The target is a bacterial nitroreductase family protein.

Target sequence: MELMDYLTTRRSIRRYQDRPIPTEVMEELIRIATLAPTGSGEQPWGFLVLDDKEEIDALSETIKEWLKENLEQYPWLARYEKWYTNPKFHVFNRANTVLLIYGNTQSHWYVYDGTLAASQVMAAGAEQGIGCCWIGFAQDFCNTPSFKQDHGVLPGYELVAALSMGYAEEHPKPPERKPAVMFGENKAK

Starting binder: MRRWVIFYFRNRGVIVVVPFNDENTMEEYLEYLRELKSSSSPRSARIGKKFEKQFKEQYKKYKKKKK

Backbone model:
């Protein structure tokens, strides 16, 4: 895939083949992610890959239950209640692979750097037909102390991005984009 | 030291990848893994045990290249 084709056609992919991403492919995507720009040059990121489908499916159920129990702490989730209360909804789109990108909070730039690393993974994955979707529903649970301890993530690292990943099974059409807001003088004479 | 090295840690269904650029940060992670080994959570204890072994193997290779 040529770079400009990727940049003009990239879409979130929520339907995946039942073909696992090989471990060595994920390790290469992460290596490429560490080549992303970093604000401090300190690479304030850490990566967690989940690649056991049964564990990912169980995590989806745990997150949905956790969201229902913690709605008062996260009132912005109220408008999404229809989704996480639906027993057929899967937080990770039934993916065989989830990538969690954490940032070291000692760095002033960790959110920006982690976000750039996520974008790098999306681009590198697309070269091999791997689609991604940024998952908002996983943000708070996968940042709990108990989840991090169970997965070897240091307490000083906070979740920046959760990506569901898999070989794409869908080809969504490009969205219609509104014109960008341009500040400054732009009047026709 | 300002040279980056990346450590990889594997357990069934889990891969953790951490870049390091100094030995103090490496020692902090190793100490954390040792704390997890003593956890009352069986999952945390298993992760701590597996990752500590893998840390030591990768650290030995890192020290060999540094010489």
């Amino acid at each position: 895939m040529e770079l400009m084709d990727y940049l003009t056609t990239r879409r979130s992919i929520r339907r995946y083949q039942d073909r696992p991403i090989p471990t060595e492919v994920m390790e290469e995507l992460i290596r490429i992610a560490t080549l992303a720009p970093t604000g401090s040059g300190e690479q304030p990121w850490g990566f967690l890959v989940l690649d056991d489908k049964e564990e990912i499916d169980a995590l989806s159920e745990t997150i949905k239950e956790w969201l229902k129990e913690n709605l008062e702490q996260y009132p912005w989730l109220a408008r999404y209640e229809k989704w996480y209360t639906n027993p057929k909804f899967h937080v990770f789109n039934r993916a065989n692979t989830v990538l969690l990108i954490y940032g070291n909070t000692q760095s002033h730039w960790y959110v920006y750097d982690g976000t750039l690393a996520a974008s790098q993974v999306m681009a590198a994955g697309a070269e091999q037909g791997i689609g991604c979707c940024w998952i908002g529903f996983a943000q708070d649970f996968c940042n709990t102390p108990s989840f991090k301890q169970d997965h070897g993530v240091l307490p000083g690292y906070e979740l920046v991005a959760a990506l569901s990943m898999g070989y794409a099974e869908e080809h969504p059409k490009p969205p219609e984009r509104k014109p960008a807001v341009m500040f400054g003088e732009n009047k026709a004479k | 030291m300002r040279r980056w090295v990346i450590f990889y840690f594997r357990n069934r269904g889990v891969i953790v990848v951490v870049p390091f650029n100094d030995e103090n940060t490496m020692e902090e992670y190793l100490e954390y893994l040792r704390e997890l080994k003593s956890s009352s959570s069986p999952r945390s204890a298993r992760i701590g045990k597996k990752f500590e072994k893998q840390f030591k193997e990768q650290y030995k290779k890192y020290k060999k290249k540094k010489k």

Every structure and binding effect described here is computed rather than measured.

## Step 1: Strand and helix

Problem: Which direction does binding move with I15L+V16L+A45V?

Solution: Upward, by prediction, and this becomes the working design. On the binder's second strand, L15 keeps its backbone hydrogen bond to target V49 but loses target T23. L16 rests against target L48 and G152, which the shorter valine only grazed. V45, in the second helix, has no lasting target contact. Leucine's extra reach at 16 may help, though the three changes share the credit.

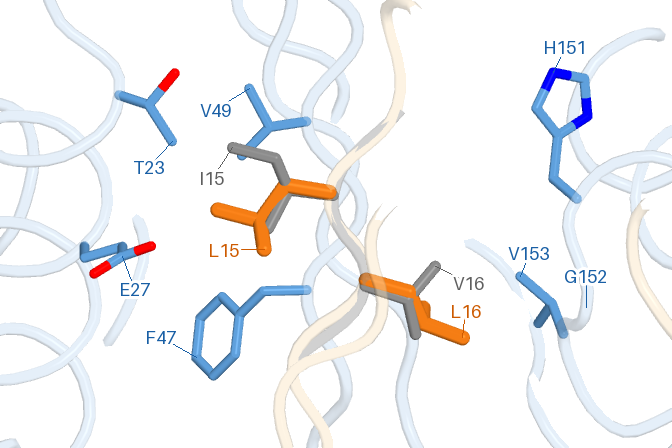
I15L+V16L near target T23, V49 and G152, with old side chains gray, new ones orange and target residues blue. Each close-up shows one of several predicted models, with close polar atoms joined by dashes; a bond that most other predictions lack is treated as absent in the text.

## Step 2: A loop glycine

Problem: Would ordering G13V give me a better binder than I have now?

Solution: No, a much worse one is predicted. Binder G13 forms a backbone hydrogen bond with target D51, whereas valine only brushes that area. Binder R10 also loses its salt bridge to target E27. The loop may need glycine's small size or backbone freedom.

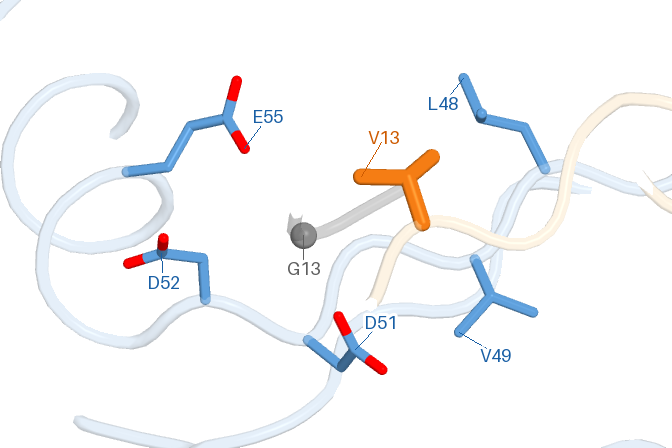
G13V beside target V49, D51 and E55.

## Step 3: Three scattered sites

Problem: Any binding penalty from I6G+R12K+S44D?

Solution: Yes, a heavy predicted penalty. The variant cannot be placed reliably, so its contacts are unknown. In the working design, I6 skims target T34, R12 pairs with target D52, and S44 hydrogen-bonds to target Q149 and D150. Aspartate might repel D150, and glycine might loosen the binder's first strand.

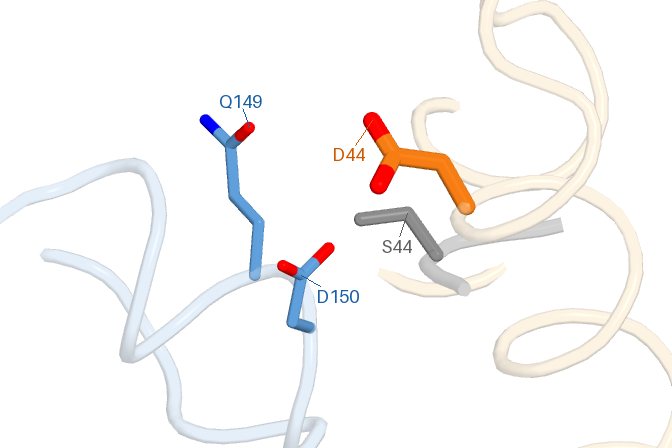
S44D overlaid on the working design's pose, near target Q149 and D150.

## Step 4: Isoleucines and a tyrosine

Problem: Which way does binding go with V14I+L36I+R43Y?

Solution: Sharply downward in the prediction, with no trustworthy bound arrangement. Beforehand, binder V14 lightly touches the target's L48–L50 strand, while the helical L36 and R43 lie against target Q149 and D150 respectively. Any of the new shapes could fit poorly.

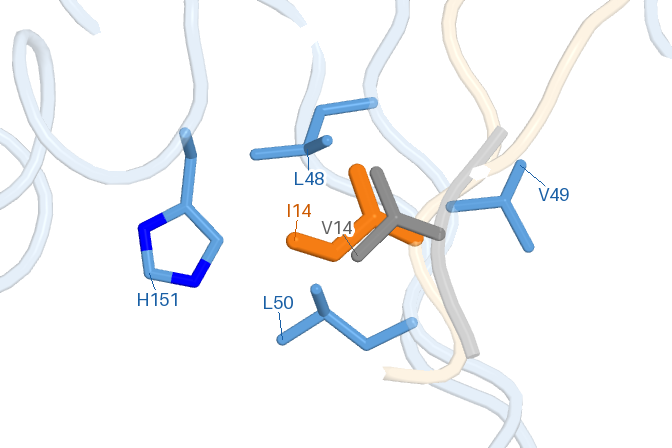
V14I beside target L48, V49, L50 and H151.

## Step 5: A helix hydroxyl

Problem: Would S44A give me a better binder?

Solution: No, an equivalent one is expected, so S44 stays. Alanine gives up serine's side-chain hydrogen bonds, but keeps a backbone bond to target D150 and packs against target Q149. The hydroxyl therefore looks dispensable.

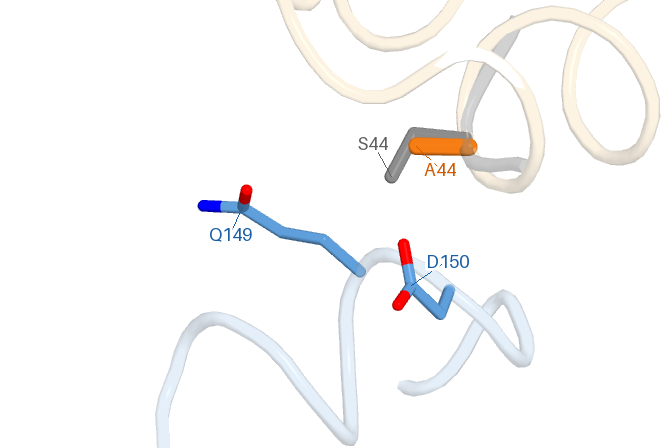
S44A next to target Q149 and D150.

## Step 6: An acid and two amides

Problem: Is there a binding cost to L15E+S41N+S44N?

Solution: Yes, a large computed cost, and no dependable pose emerges. In the working design, L15 sits against target V49 and both serines hydrogen-bond to target D150. Placing a charge against nonpolar V49 is plausibly unfavorable, but the bulkier asparagines could also contribute.

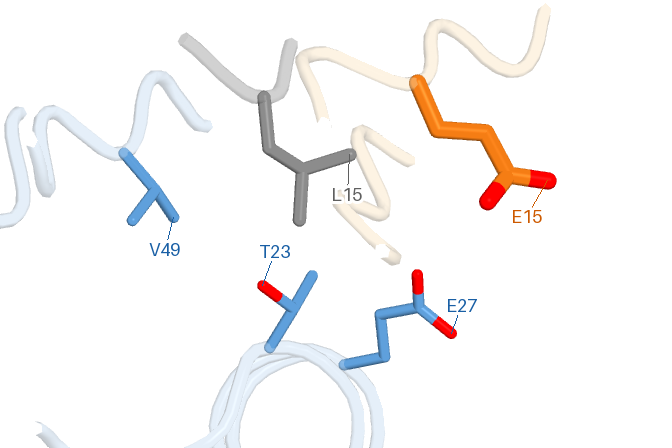
L15E superimposed on the working design's pose, near target T23, E27 and V49.

## Step 7: Polar replacements

Problem: Where does binding head with G13S+V17E+F51N?

Solution: Far downward, as modelled, leaving the binder's placement uncertain. The changes remove the glycine bonded to target D51, the strand valine against target I30, and the helix phenylalanine against target G152. A constrained loop and lost hydrophobic packing are both possible causes.

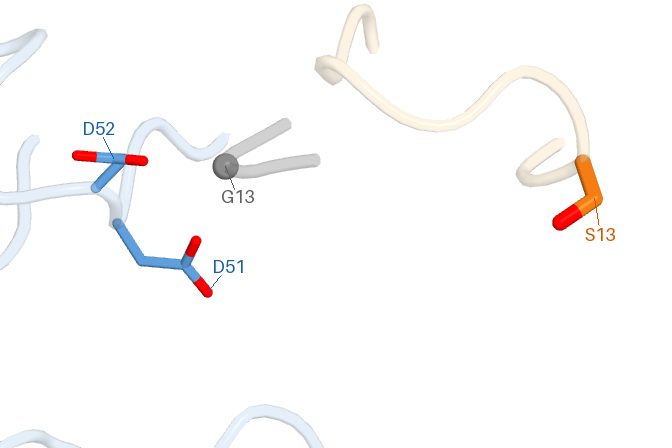
G13S mapped onto the working design's pose, beside target D51 and D52.

## Step 8: The strand proline

Problem: Would ordering P19I improve my binder?

Solution: No, predicted binding is about the same, and P19 stays. Proline leans on target W45, while isoleucine contacts both W45 and F47. This aromatic patch seems to accept either nonpolar side chain.

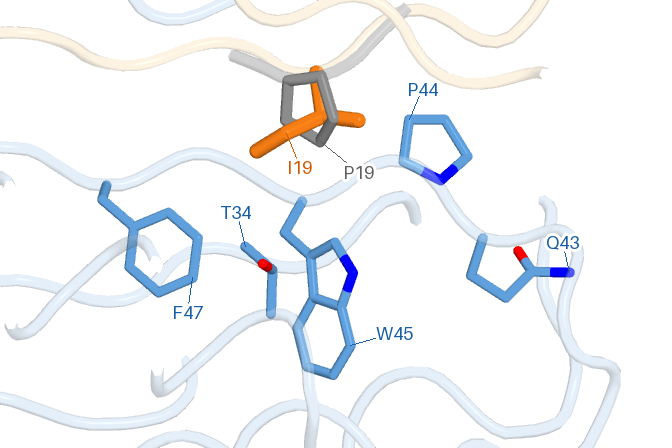
P19I beside target W45 and F47.

## Step 9: Valine to alanine

Problem: Which direction does binding move with V14A?

Solution: Upward in the prediction, so A14 joins the working design. Like valine, alanine only grazes the target's L48–L50 strand, but its neighbors' contacts shift. Binder R10 switches its salt bridge from target E27 to D51, binder R12 pairs with target E55, and binder G13's backbone bonds to E55 too. The smaller side chain may let the loop settle against these acids, outweighing losses such as binder L15's packing against target V49.

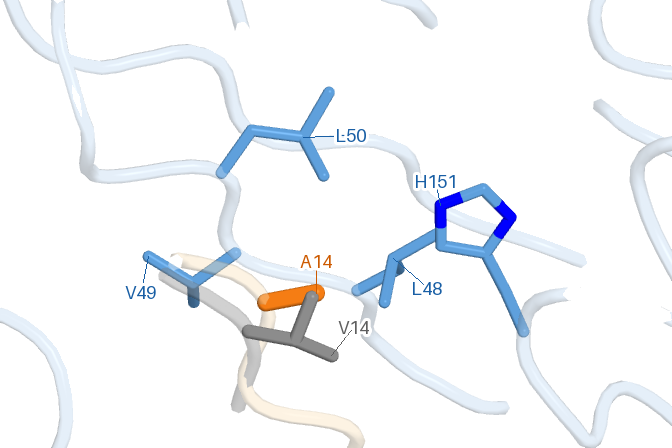
V14A near target L48, V49, L50 and H151.

## Step 10: Two rings and an amide

Problem: Any binding penalty from V17H+P19Y+S41N?

Solution: Yes, a penalty is predicted. Binder H17 retains the contact with target I30 and the backbone bond to target F47. Y19 keeps target W45 and F47 while trading Q43 for T34, and position 41 still hardly reaches target D150. Elsewhere, binder Y8 loses target E27 and binder N21 loses target E42. The larger rings may displace their neighbors, though no change is isolated.

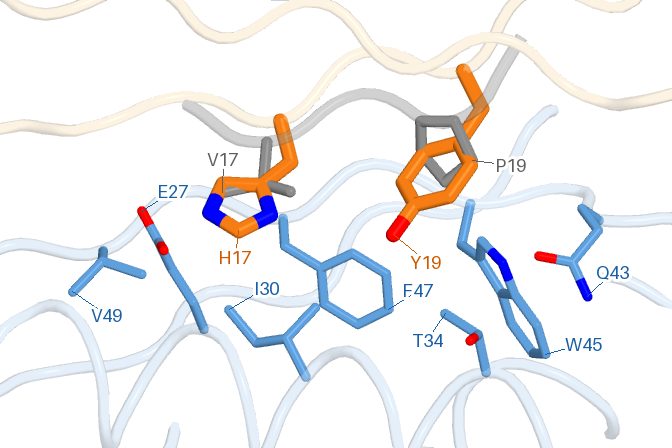
V17H+P19Y near target I30, T34, W45 and F47.

## Step 11: Moving a branch

Problem: Would L16I buy me a better binder?

Solution: No, a worse one, by prediction. Isoleucine touches target V153 instead of L48 and G152, and binder G13 loses its bond to target E55. Like the original valine, isoleucine branches next to the backbone, so leucine's more distant branch may suit this spot better.

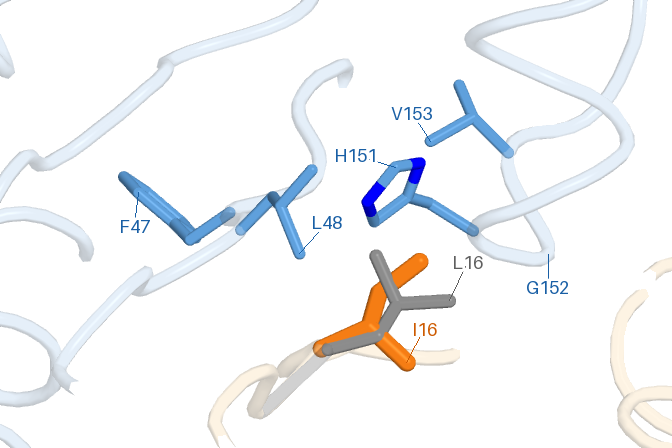
L16I among target L48, G152 and V153.

## Step 12: Outside the contact surface

Problem: Does V18L+S38K+K67Q carry a binding penalty?

Solution: None is predicted, and no bonus either, so the working design stands. None of the original residues steadily contacts the target. Afterward, L18 just brushes target G46, while K38 in the first helix and the terminal Q67 remain unengaged. Binder N21 loses contacts with target E42 and Q43 at no apparent net cost.

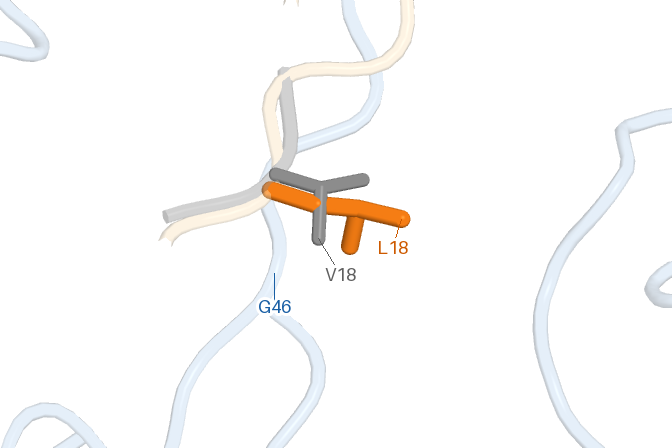
V18L beside target G46.

## Step 13: Arginine to lysine

Problem: Which way does R10K move binding?

Solution: Steeply downward, as computed. Arginine on the binder's first strand forms a salt bridge with target D51, but lysine finds no stable partner. Binder G13 also loses target E55, and binder P19 loses target Q43. Positive charge alone seems insufficient, perhaps because arginine reaches farther and offers more hydrogen-bond donors.

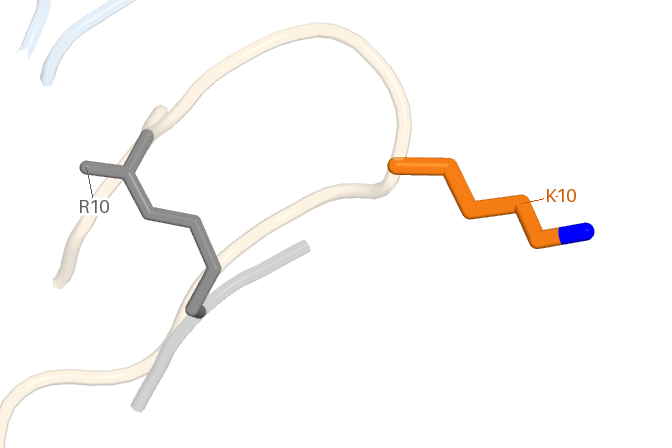
R10K with the old binder laid onto the new pose and no target residue near enough to draw.

## Step 14: Near the N-terminus

Problem: Would ordering W4P give me a better binder?

Solution: No, a comparable one is predicted, so W4 stays. Either residue in this loop contacts target Q43, suggesting that the large ring is unnecessary. Binder G13's bond to target E55 disappears here too, so its loss alone probably does not explain the earlier setbacks.

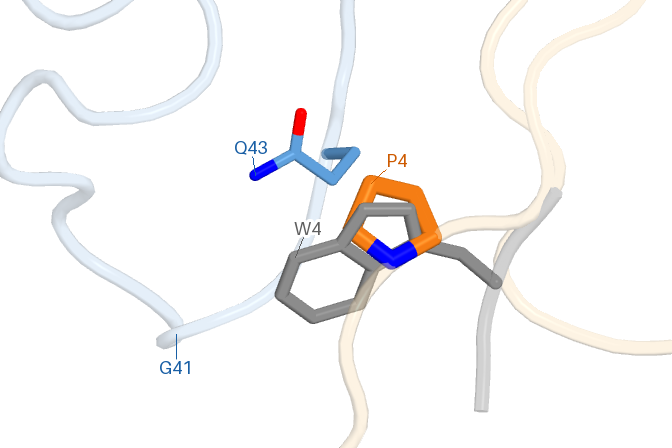
W4P near target G41 and Q43.

## Step 15: Lysines and a methionine

Problem: Any binding penalty from G13K+L15K+Y32M?

Solution: Yes, a severe predicted penalty, with no credible pose to inspect. In the working design, G13 and L15 make backbone bonds to target D51 and V49. Y32, on the first helix, covers target G152–P155 and hydrogen-bonds to the V153 backbone. Methionine lacks tyrosine's ring and hydroxyl, and the lysines may disturb the backbone pairing, but their effects cannot be separated.

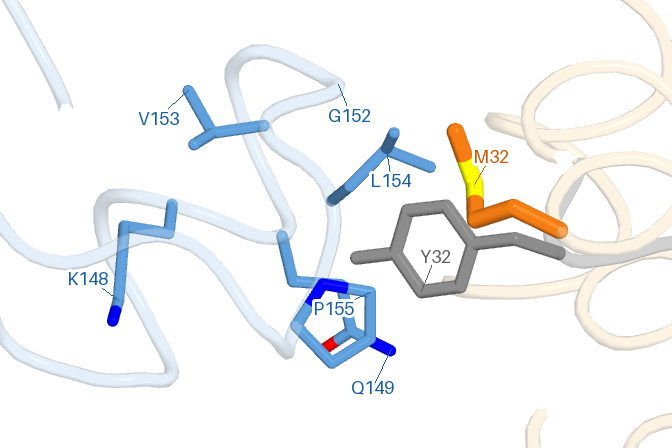
Y32M beside target G152, V153, L154 and P155.

## The resulting design

The best design comes from step 9. It carries V14A+I15L+V16L+A45V and is predicted to bind better than the starting binder, with a confidently modelled interface.

Final binder: MRRWVIFYFRNRGALLVVPFNDENTMEEYLEYLRELKSSSSPRSVRIGKKFEKQFKEQYKKYKKKKK

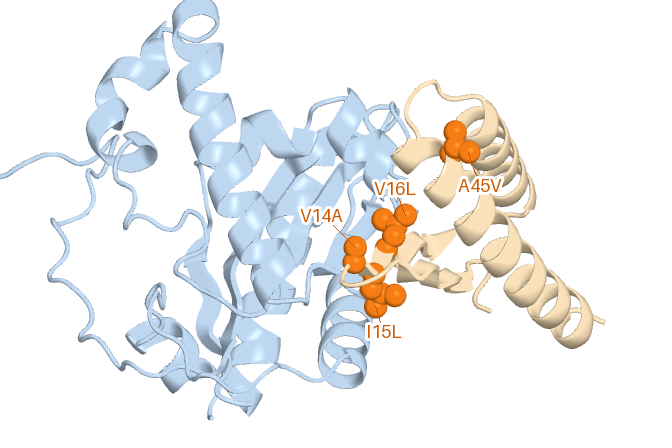
The whole final complex, with the target pale blue, the binder pale orange and side chains that differ from the start as orange spheres.

## What this target wants

The predictions favor a binder that pairs with the target's strand, through backbone bonds from binder G13, L15 and V17 to target D51, V49 and F47. Single changes give the clearest preferences in the binder: arginine over lysine at 10 for target D51, glycine over valine at 13, alanine over valine at 14, and leucine over isoleucine at 16 for target L48 and G152.

The favored design also keeps nonpolar residues at 15, 17 and 19, R12 near target E55, and the aromatics Y29, Y32 and F51 against the target's G152–P155 loop. Support for these is less direct, coming mostly from contacts and combined changes.

Binder positions 4, 19 and 44 accept proline, isoleucine and alanine respectively, without predicted gain. The predictions argue against added bulk at 13 and 14 and, more tentatively, against charges at 15 or 17 or an acid facing target D150.